Target: flagellum biosynthesis repressor protein FlbT, from Alphaproteobacteria (possibly one domain of it): MALKLSLKPGEKFVVNGAVIANGDRRSSLVIQNKVSILREKDIMRQEDVNTPARRIYFPIMLCYLDPDSRAKYIEEFMTRMTEFMSVVEDPEAKARCIEISADVMNSNYYRALMTCKKLFDYEKKRLEYVP

Starting nanobody, the first template, numbered sequentially along the chain: QVQLQESGGGLVQAGGSLRLSCAASGSILVIFKMGWYRQAPGKQRELVAAISATGSPTYANSVKGRFTISRDNAANTVYLQMNSLKPEDTAVYYCNVRPLTRALEFDHYWGQGTQVTVSS

Backbone model:
Amino acid sequence: MALKLSLKPGEKFVVNGAVIANGDRRSSLVIQNKVSILREKDIMRQEDVNTPARRIYFPIMLCYLDPDSRAKYIEEFMTRMTEFMSVVEDPEAKARCIEISADVMNSNYYRALMTCKKLFDYEKKRLEYVP
Amino acid sequence: QVQLQESGGGLVQAGGSLRLSCAASGSILVIFKMGWYRQAPGKQRELVAAISATGSPTYANSVKGRFTISRDNAANTVYLQMNSLKPEDTAVYYCNVRPLTRALEFDHYWGQGTQVTVSS
Repeated sequence: MALKLSLKPGEKFVVNGAVIANGDRRSSLVIQNKVSILREKDIMRQEDVNTPARRIYFPIMLCYLDPDSRAKYIEEFMTRMTEFMSVVEDPEAKARCIEISADVMNSNYYRALMTCKKLFDYEKKRLEYVP
Repeated sequence: QVQLQESGGGLVQAGGSLRLSCAASGSILVIFKMGWYRQAPGKQRELVAAISATGSPTYANSVKGRFTISRDNAANTVYLQMNSLKPEDTAVYYCNVRPLTRALEFDHYWGQGTQVTVSS
């Protein structure tokens, strides 16, 4: 399974603990094996962990970035996901929670994070709804 | 660059309490682990307590039940509440943090150390 990665000048990403910086020109990389890749924009700052969906995202991100403590991050993930699912009624949001959980269990952290970003949109819509 | 500011050490009677703090500043995205090590004269530096980015603490057996570690993520500050202090707790205590910086650098940073002295 190949992953095509389009990079802006100077753009950085993390793969398997290595930080790779693109040079001065836009470039395109094809990664021929399935790997977990985080771009700088995907790294959530500690102070921004301030919504239920972000509390799910953050431990998944930590599983990738700090594998030595992965077991503890999985425990945190389970706690935050359980809390989130206990109040979610929307069937589509529940289906995404199930997808995220399956991906975390299979160590597919990048895909779990991308699906988790769709929960951010769900939360934004719900917070903007005023009867 | 990350800078550490330690405070809270000093001299205390056995059975007393002290609270150490360590504030990290700089271009920090996340701090994976914050903690305290100590080194008594003639001994190796040893882990006292550490706390993960999600708040999970770890304690050396010699301090369990007496010391409590916590962190304030908004302030990037770690605290060590030391109760029921014993003379064998006398050491220089060093803050240690492991951040990811905005330059996407993984590194370890150490404080300069603060003396804790417990008299009998």

Every structure and ranking below is a computer prediction, based on how a model scores the interface, and nothing here has been measured.

## Mutant 1: F32I and S56Y

The first mutant combines F32I, in the binder's first binding loop (CDR1), with S56Y, in its second (CDR2). It ranks worse than the template, which is kept. In the template, Phe32 lies against the target's Leu62, Leu65 and Asp66, at the end of a helix and the start of a loop. Ile32 keeps only Asp66. Residue 56 touches the target's Lys72 as either Ser or Tyr, and the binder's Thr54 picks up Phe58. A likely reason is that isoleucine, smaller and not aromatic, fills the space beside the two leucines less well, though the part played by S56Y is not separated.

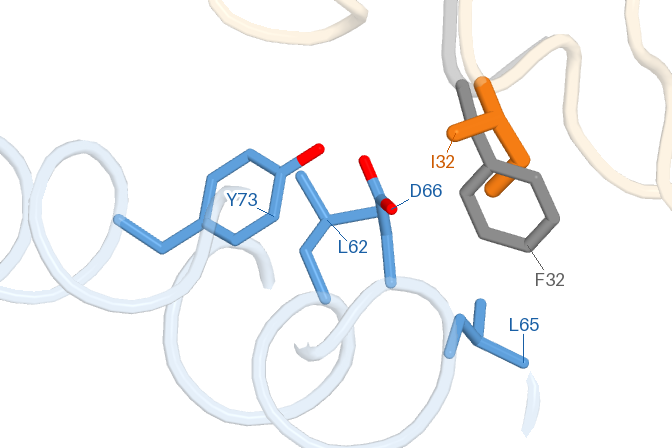
F32I beside the target's Leu62, Leu65, Asp66 and Tyr73, with the old side chain in gray, the new one in orange and the target's residues in blue. Each close-up shows one of several predicted models, with close polar atoms joined by dashes; some don't hold up in repeat predictions, and the text doesn't count them.

## Mutant 2: T58D and F106I

The next mutant pairs T58D, in CDR2, with F106I, in the third binding loop (CDR3). It ranks better and becomes the template. Thr58 forms a hydrogen bond with the target's Lys72, and Asp58 replaces it with a salt bridge to the same lysine. At position 106, phenylalanine makes only marginal contact with Val14, Gly17, Val19 and Leu65 of the target, and isoleucine only grazes Leu65. The new pairing of opposite charges at Lys72 is the plainer candidate for the predicted gain, but the two mutations are not tested apart.

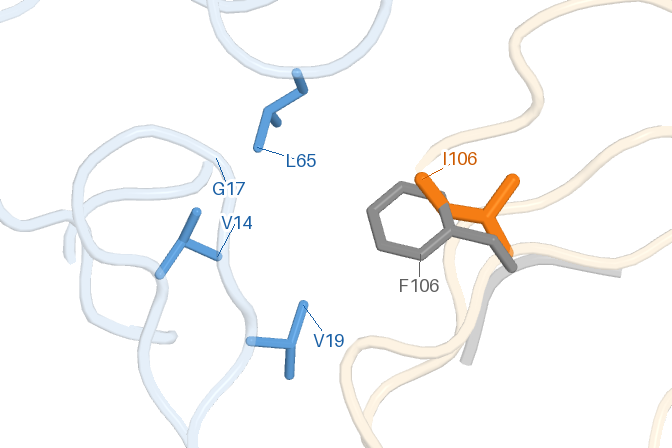
F106I near the target's Val14, Gly17, Val19 and Leu65.

## Mutant 3: F32W and A103L

This mutant carries F32W in CDR1 and A103L in CDR3. It ranks far worse, so the template stays. Before the change, Phe32 rests on the target's Leu62, Leu65 and Asp66, while the backbone of Ala103 hydrogen-bonds to Lys12, on a target strand. For the mutant, the model finds no placement it trusts at either position, so new contacts cannot be compared with old ones. Both replacements are larger than the originals, and one or both may be too bulky for the space available.

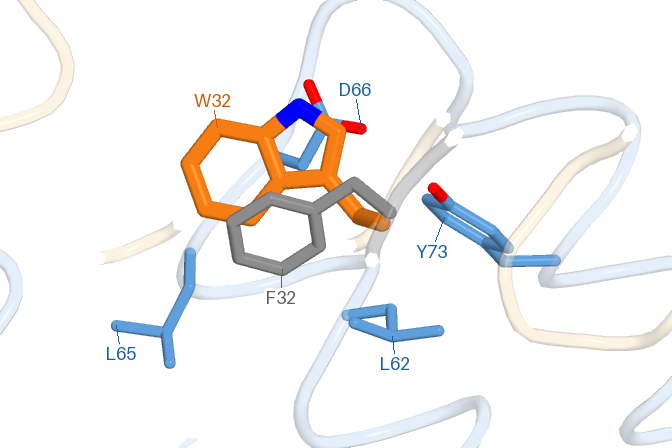
F32W with the target's Leu62, Leu65, Asp66 and Tyr73.

## Mutant 4: F32L and D58T

Here F32L is joined by D58T, which restores the original threonine in CDR2. The mutant ranks worse, and the template is unchanged. Leu32 holds on to Asp66 but loses the target's Leu62 and Leu65, much as isoleucine does. Thr58 has no lasting contact with the target, so the salt bridge from Asp58 to Lys72 is gone. Elsewhere, the binder's Leu100 gains Leu65, while its Asn73 loses a hydrogen bond to Gln46. Losing the charge pair probably costs something, as may losing the aromatic ring, and the shares cannot be told apart.

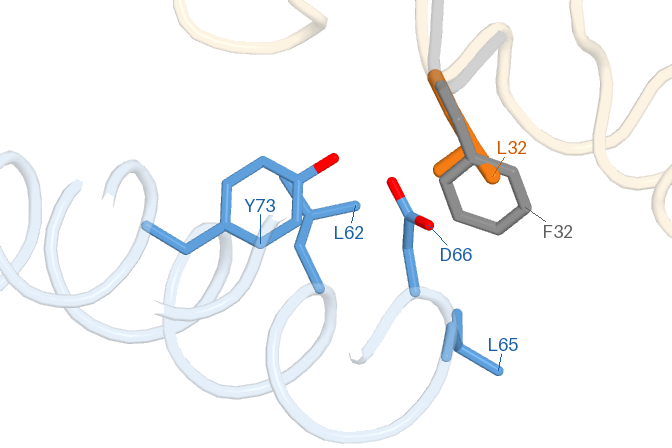
F32L with the target's Leu62, Leu65, Asp66 and Tyr73.

## Mutant 5: A53S

A single mutation, A53S, changes a small CDR2 residue that sits over one of the target's helices. The mutant ranks worse, and the template is kept. The backbone of residue 53 still hydrogen-bonds to the target's Gln46, but the side chain's contact moves from Leu62 to Phe58. The binder's Asn73, in the framework, also loses its hydrogen bond to Gln46. Serine is barely larger than alanine but polar, so its hydroxyl may be poorly suited to a surface lined with Leu62 and Phe58.

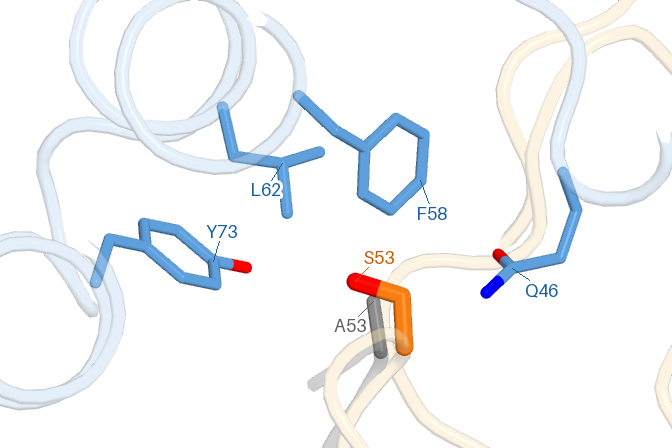
A53S near the target's Gln46, Phe58, Leu62 and Tyr73.

## Mutant 6: T54F and R98Y

T54F in CDR2 and R98Y in CDR3 are made together. This mutant ranks far worse and is set aside. Phe54 touches more of the target than Thr54 does, adding Phe58, Pro59 and Leu62 to Tyr73 and Glu76. Tyr98, however, only brushes Asp66, where Arg98 makes a salt bridge. The whole binder also shifts on the target, and contacts from Leu29 to Ile43, Ala53 to Leu62 and Asn73 to Gln46 disappear. More contact at one position evidently does not make up for the rest, and the lost charge pair is a likely part of the cost.

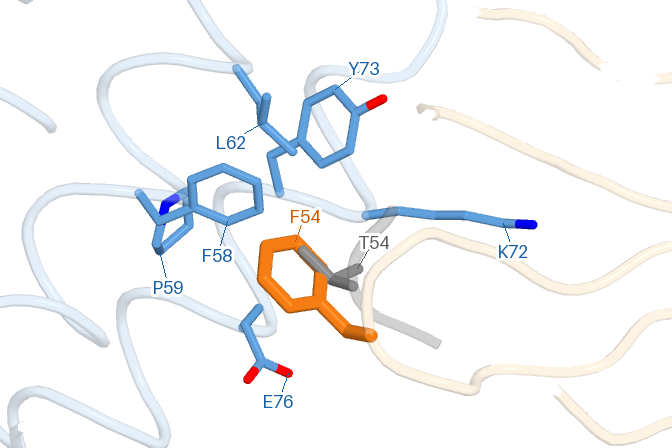
T54F among the target's Phe58, Pro59, Leu62, Lys72, Tyr73 and Glu76.

## Mutant 7: A53I and A103W

Two alanines are enlarged in this mutant, by A53I in CDR2 and A103W in CDR3. It ranks far worse, and the template stands. Ile53 touches the target's Gln46 and Phe58 but gives up the backbone hydrogen bond to Gln46 and the contact with Leu62. Trp103 keeps its backbone hydrogen bond to Lys12. Around them, the binder's Asn73 bonds to Gln46 through its backbone instead, Asn76 adds another bond there, and Leu104 reaches Ile43. These gains do not rescue the ranking, perhaps because the larger side chains crowd the interface.

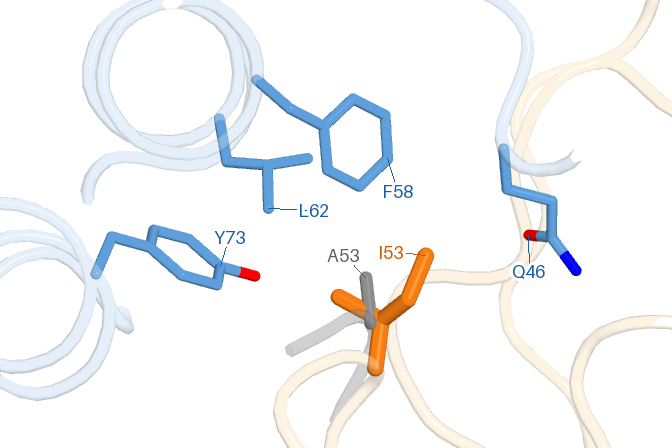
A53I near the target's Gln46, Phe58, Leu62 and Tyr73.

## Mutant 8: T54V and R98K

This mutant again changes positions 54 and 98, now with T54V and R98K. It ranks better and becomes the template. Val54 touches the same target residues as Thr54, Tyr73 and Glu76. Lys98 keeps the salt bridge to Asp66 and adds one to Asp68, in the same target loop. The hydrogen bond from the binder's Asn73 to Gln46 is lost, yet the predicted ranking still rises. A positive charge shared between two aspartates is a plausible source of the gain, though T54V may contribute too.

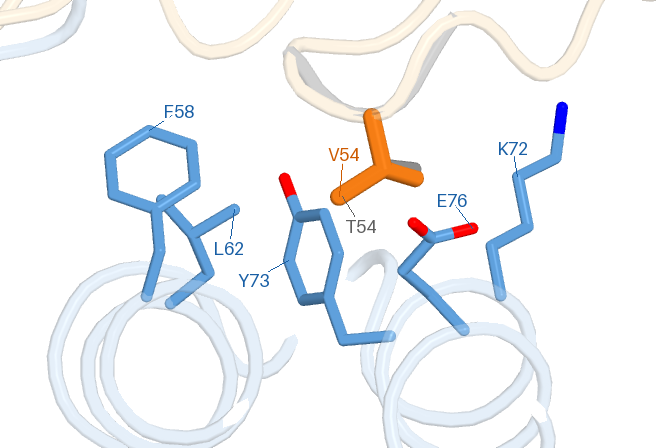
T54V near the target's Phe58, Leu62, Lys72, Tyr73 and Glu76.

## Mutant 9: F32Y and L100A

F32Y in CDR1 is combined with L100A in CDR3. The mutant ranks worse, so the template remains. Tyr32 retains all the contacts of Phe32, with the target's Leu62, Leu65 and Asp66. Ala100 loses Ile43 and has only slight contact with Gly17 and Val19. The binder's Leu29 gains Val19 and Glu40, which does not compensate. The shorter alanine probably leaves nonpolar surface uncovered near Ile43, but a cost from tyrosine's added hydroxyl cannot be excluded.

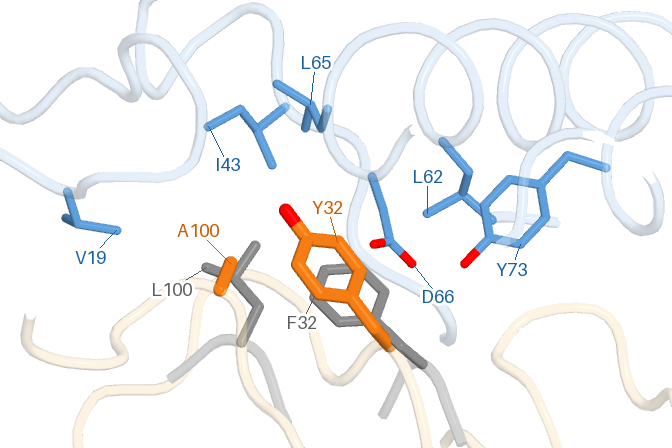
F32Y and L100A with the target's Val19, Ile43, Leu62, Leu65, Asp66 and Tyr73.

## Mutant 10: F32Y and A53L

F32Y returns, this time with A53L in CDR2. The mutant ranks far worse, and the template is retained. In the template, Phe32 lies on the target's Leu62, Leu65 and Asp66, while Ala53 touches Phe58 and Leu62 and hydrogen-bonds to Gln46 through its backbone. The model cannot place either new residue with confidence, so the contacts offer no explanation. Leucine is much larger than alanine, and its bulk at position 53 is a reasonable suspect.

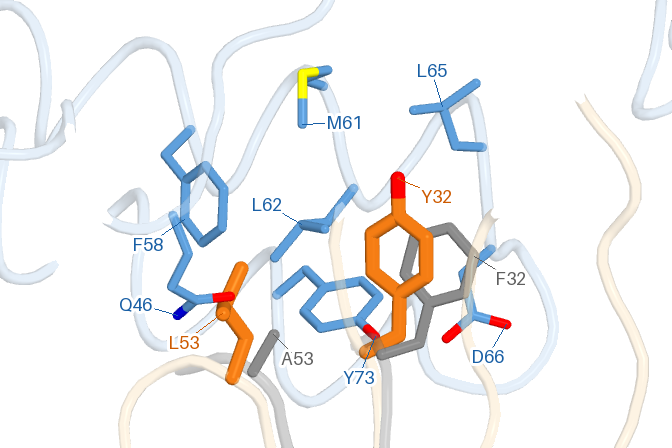
F32Y and A53L, laid onto the earlier design's position, with the target's Gln46, Phe58, Met61, Leu62, Leu65, Asp66 and Tyr73.

## Mutant 11: S56T

S56T is a single mutation in CDR2. The mutant ranks level with the template, which is not replaced. Ser56 and Thr56 both touch the target's Lys72, and no other contact changes. The two side chains are both small and carry a hydroxyl, which fits the lack of a predicted difference.

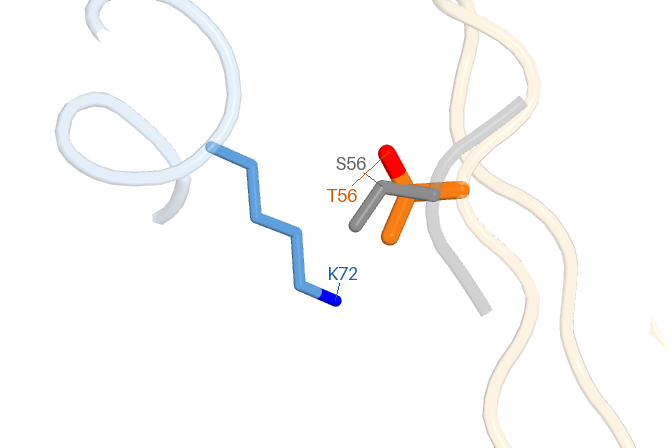
S56T beside the target's Lys72.

## Mutant 12: I31L

I31L exchanges one nonpolar CDR1 residue for another of the same size. The mutant ranks about the same, and the template stays in place. Ile31 has only glancing contact with the target's Gln46, whereas the backbone of Leu31 hydrogen-bonds to it. The binder's Asn73 also regains a hydrogen bond to Gln46. Two added bonds without a better ranking suggest that extra polar contact with Gln46 counts for little here.

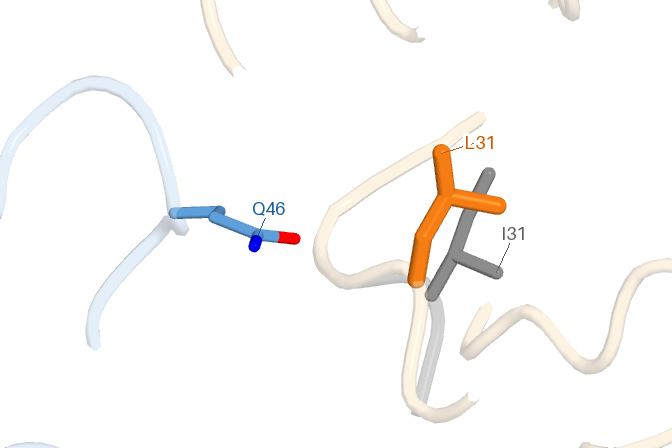
I31L beside the target's Gln46.

## Mutant 13: E105G

E105G removes a charged side chain from CDR3. The mutant ranks better and becomes the template. Glu105 has only faint contact with the target's Val19, and Gly105 does little more, touching Gly17 and Val19 lightly. The clearer change is next door, where the binder's Ile106 now packs against Gly17 and forms a backbone-to-backbone hydrogen bond with it. Glycine, the smallest and most flexible residue, may let this part of the loop settle closer to the target.

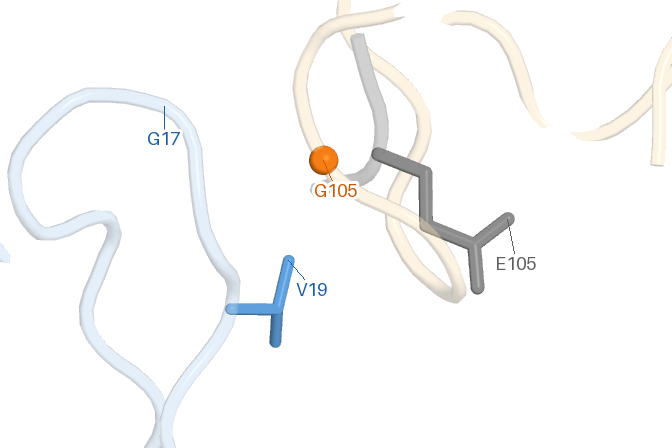
E105G near the target's Gly17 and Val19.

## Mutant 14: S56I and R102S

This mutant joins S56I in CDR2 with R102S in CDR3. It ranks about the same, and the template is kept. Ile56 still touches the target's Lys72. Arg102 forms a salt bridge with Glu40 but also sits near Arg45, a like charge, while Ser102 only skims Lys12, Val19 and Glu40. Losing the attraction to Glu40 may be balanced by relief from the repulsion of Arg45.

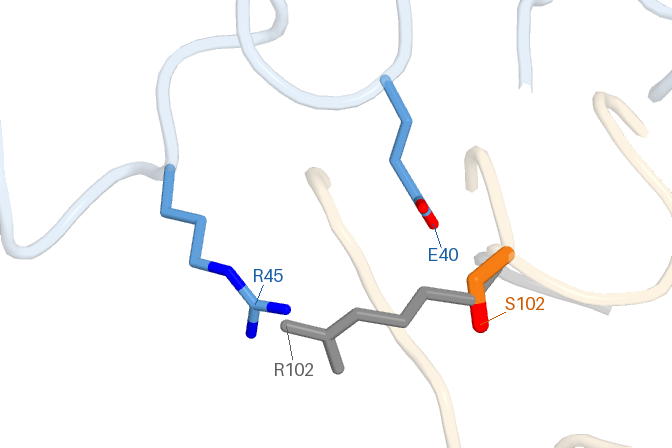
R102S near the target's Glu40 and Arg45.

## Mutant 15: L29S and K98Y

L29S in CDR1 accompanies K98Y in CDR3. The mutant ranks worse, and the template is unchanged. Ser29 has only weak contact with the target's Ile43, Arg45 and Gln46, where Leu29 lies firmly on Ile43. Tyr98 grazes Asp66 and makes no salt bridge with Asp66 or Asp68. The binder's Arg102 loses its bridge to Glu40, and Ile106 loses Gly17. An uncharged tyrosine cannot replace lysine's charge pairing, which probably explains part of the drop, with L29S a possible contributor.

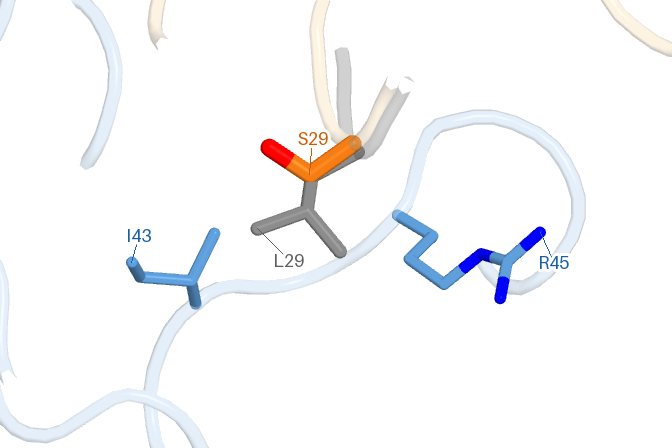
L29S near the target's Ile43 and Arg45.

## The best design

The best design is mutant 13, which carries T54V, T58D, R98K, E105G and F106I and ranks far better than the starting nanobody.

Best design: QVQLQESGGGLVQAGGSLRLSCAASGSILVIFKMGWYRQAPGKQRELVAAISAVGSPDYANSVKGRFTISRDNAANTVYLQMNSLKPEDTAVYYCNVKPLTRALGIDHYWGQGTQVTVSS

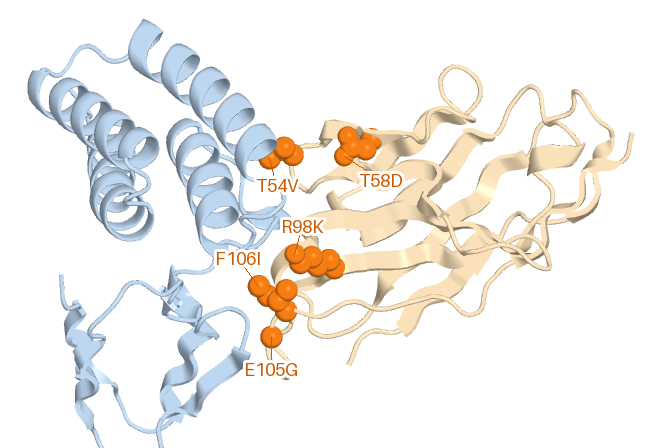
The whole complex, with the target in pale blue, the binder in pale orange and the side chains that differ from the start as orange spheres.

## What this target wants from a binder

The predictions favor matching charges at two places on FlbT. Position 98 should be positive, facing Asp66 and Asp68, since both mutants with tyrosine there rank lower. Position 58 appears to suit aspartate, facing Lys72. Each of these changes was made with a partner, so neither effect is fully isolated.

Between these charges, the target offers a nonpolar surface. Phenylalanine at position 32 covers Leu62 and Leu65, and no mutant that replaces it ranks better, although each carries a second mutation. Position 53 favors alanine: serine alone ranks worse, and the mutants with isoleucine or leucine fall further. Leucines at 29 and 100 cover Ile43 and seem worth keeping. At position 54, valine appears in a better mutant and phenylalanine in a much worse one. Glycine at 105, tested alone, is favored, perhaps because it helps Ile106 meet Gly17.

Positions 31 and 56 look tolerant, and the salt bridge from Arg102 to Glu40 seems dispensable. The main things to avoid are bulk at position 53, probably bulk at 103, and the loss of positive charge at 98.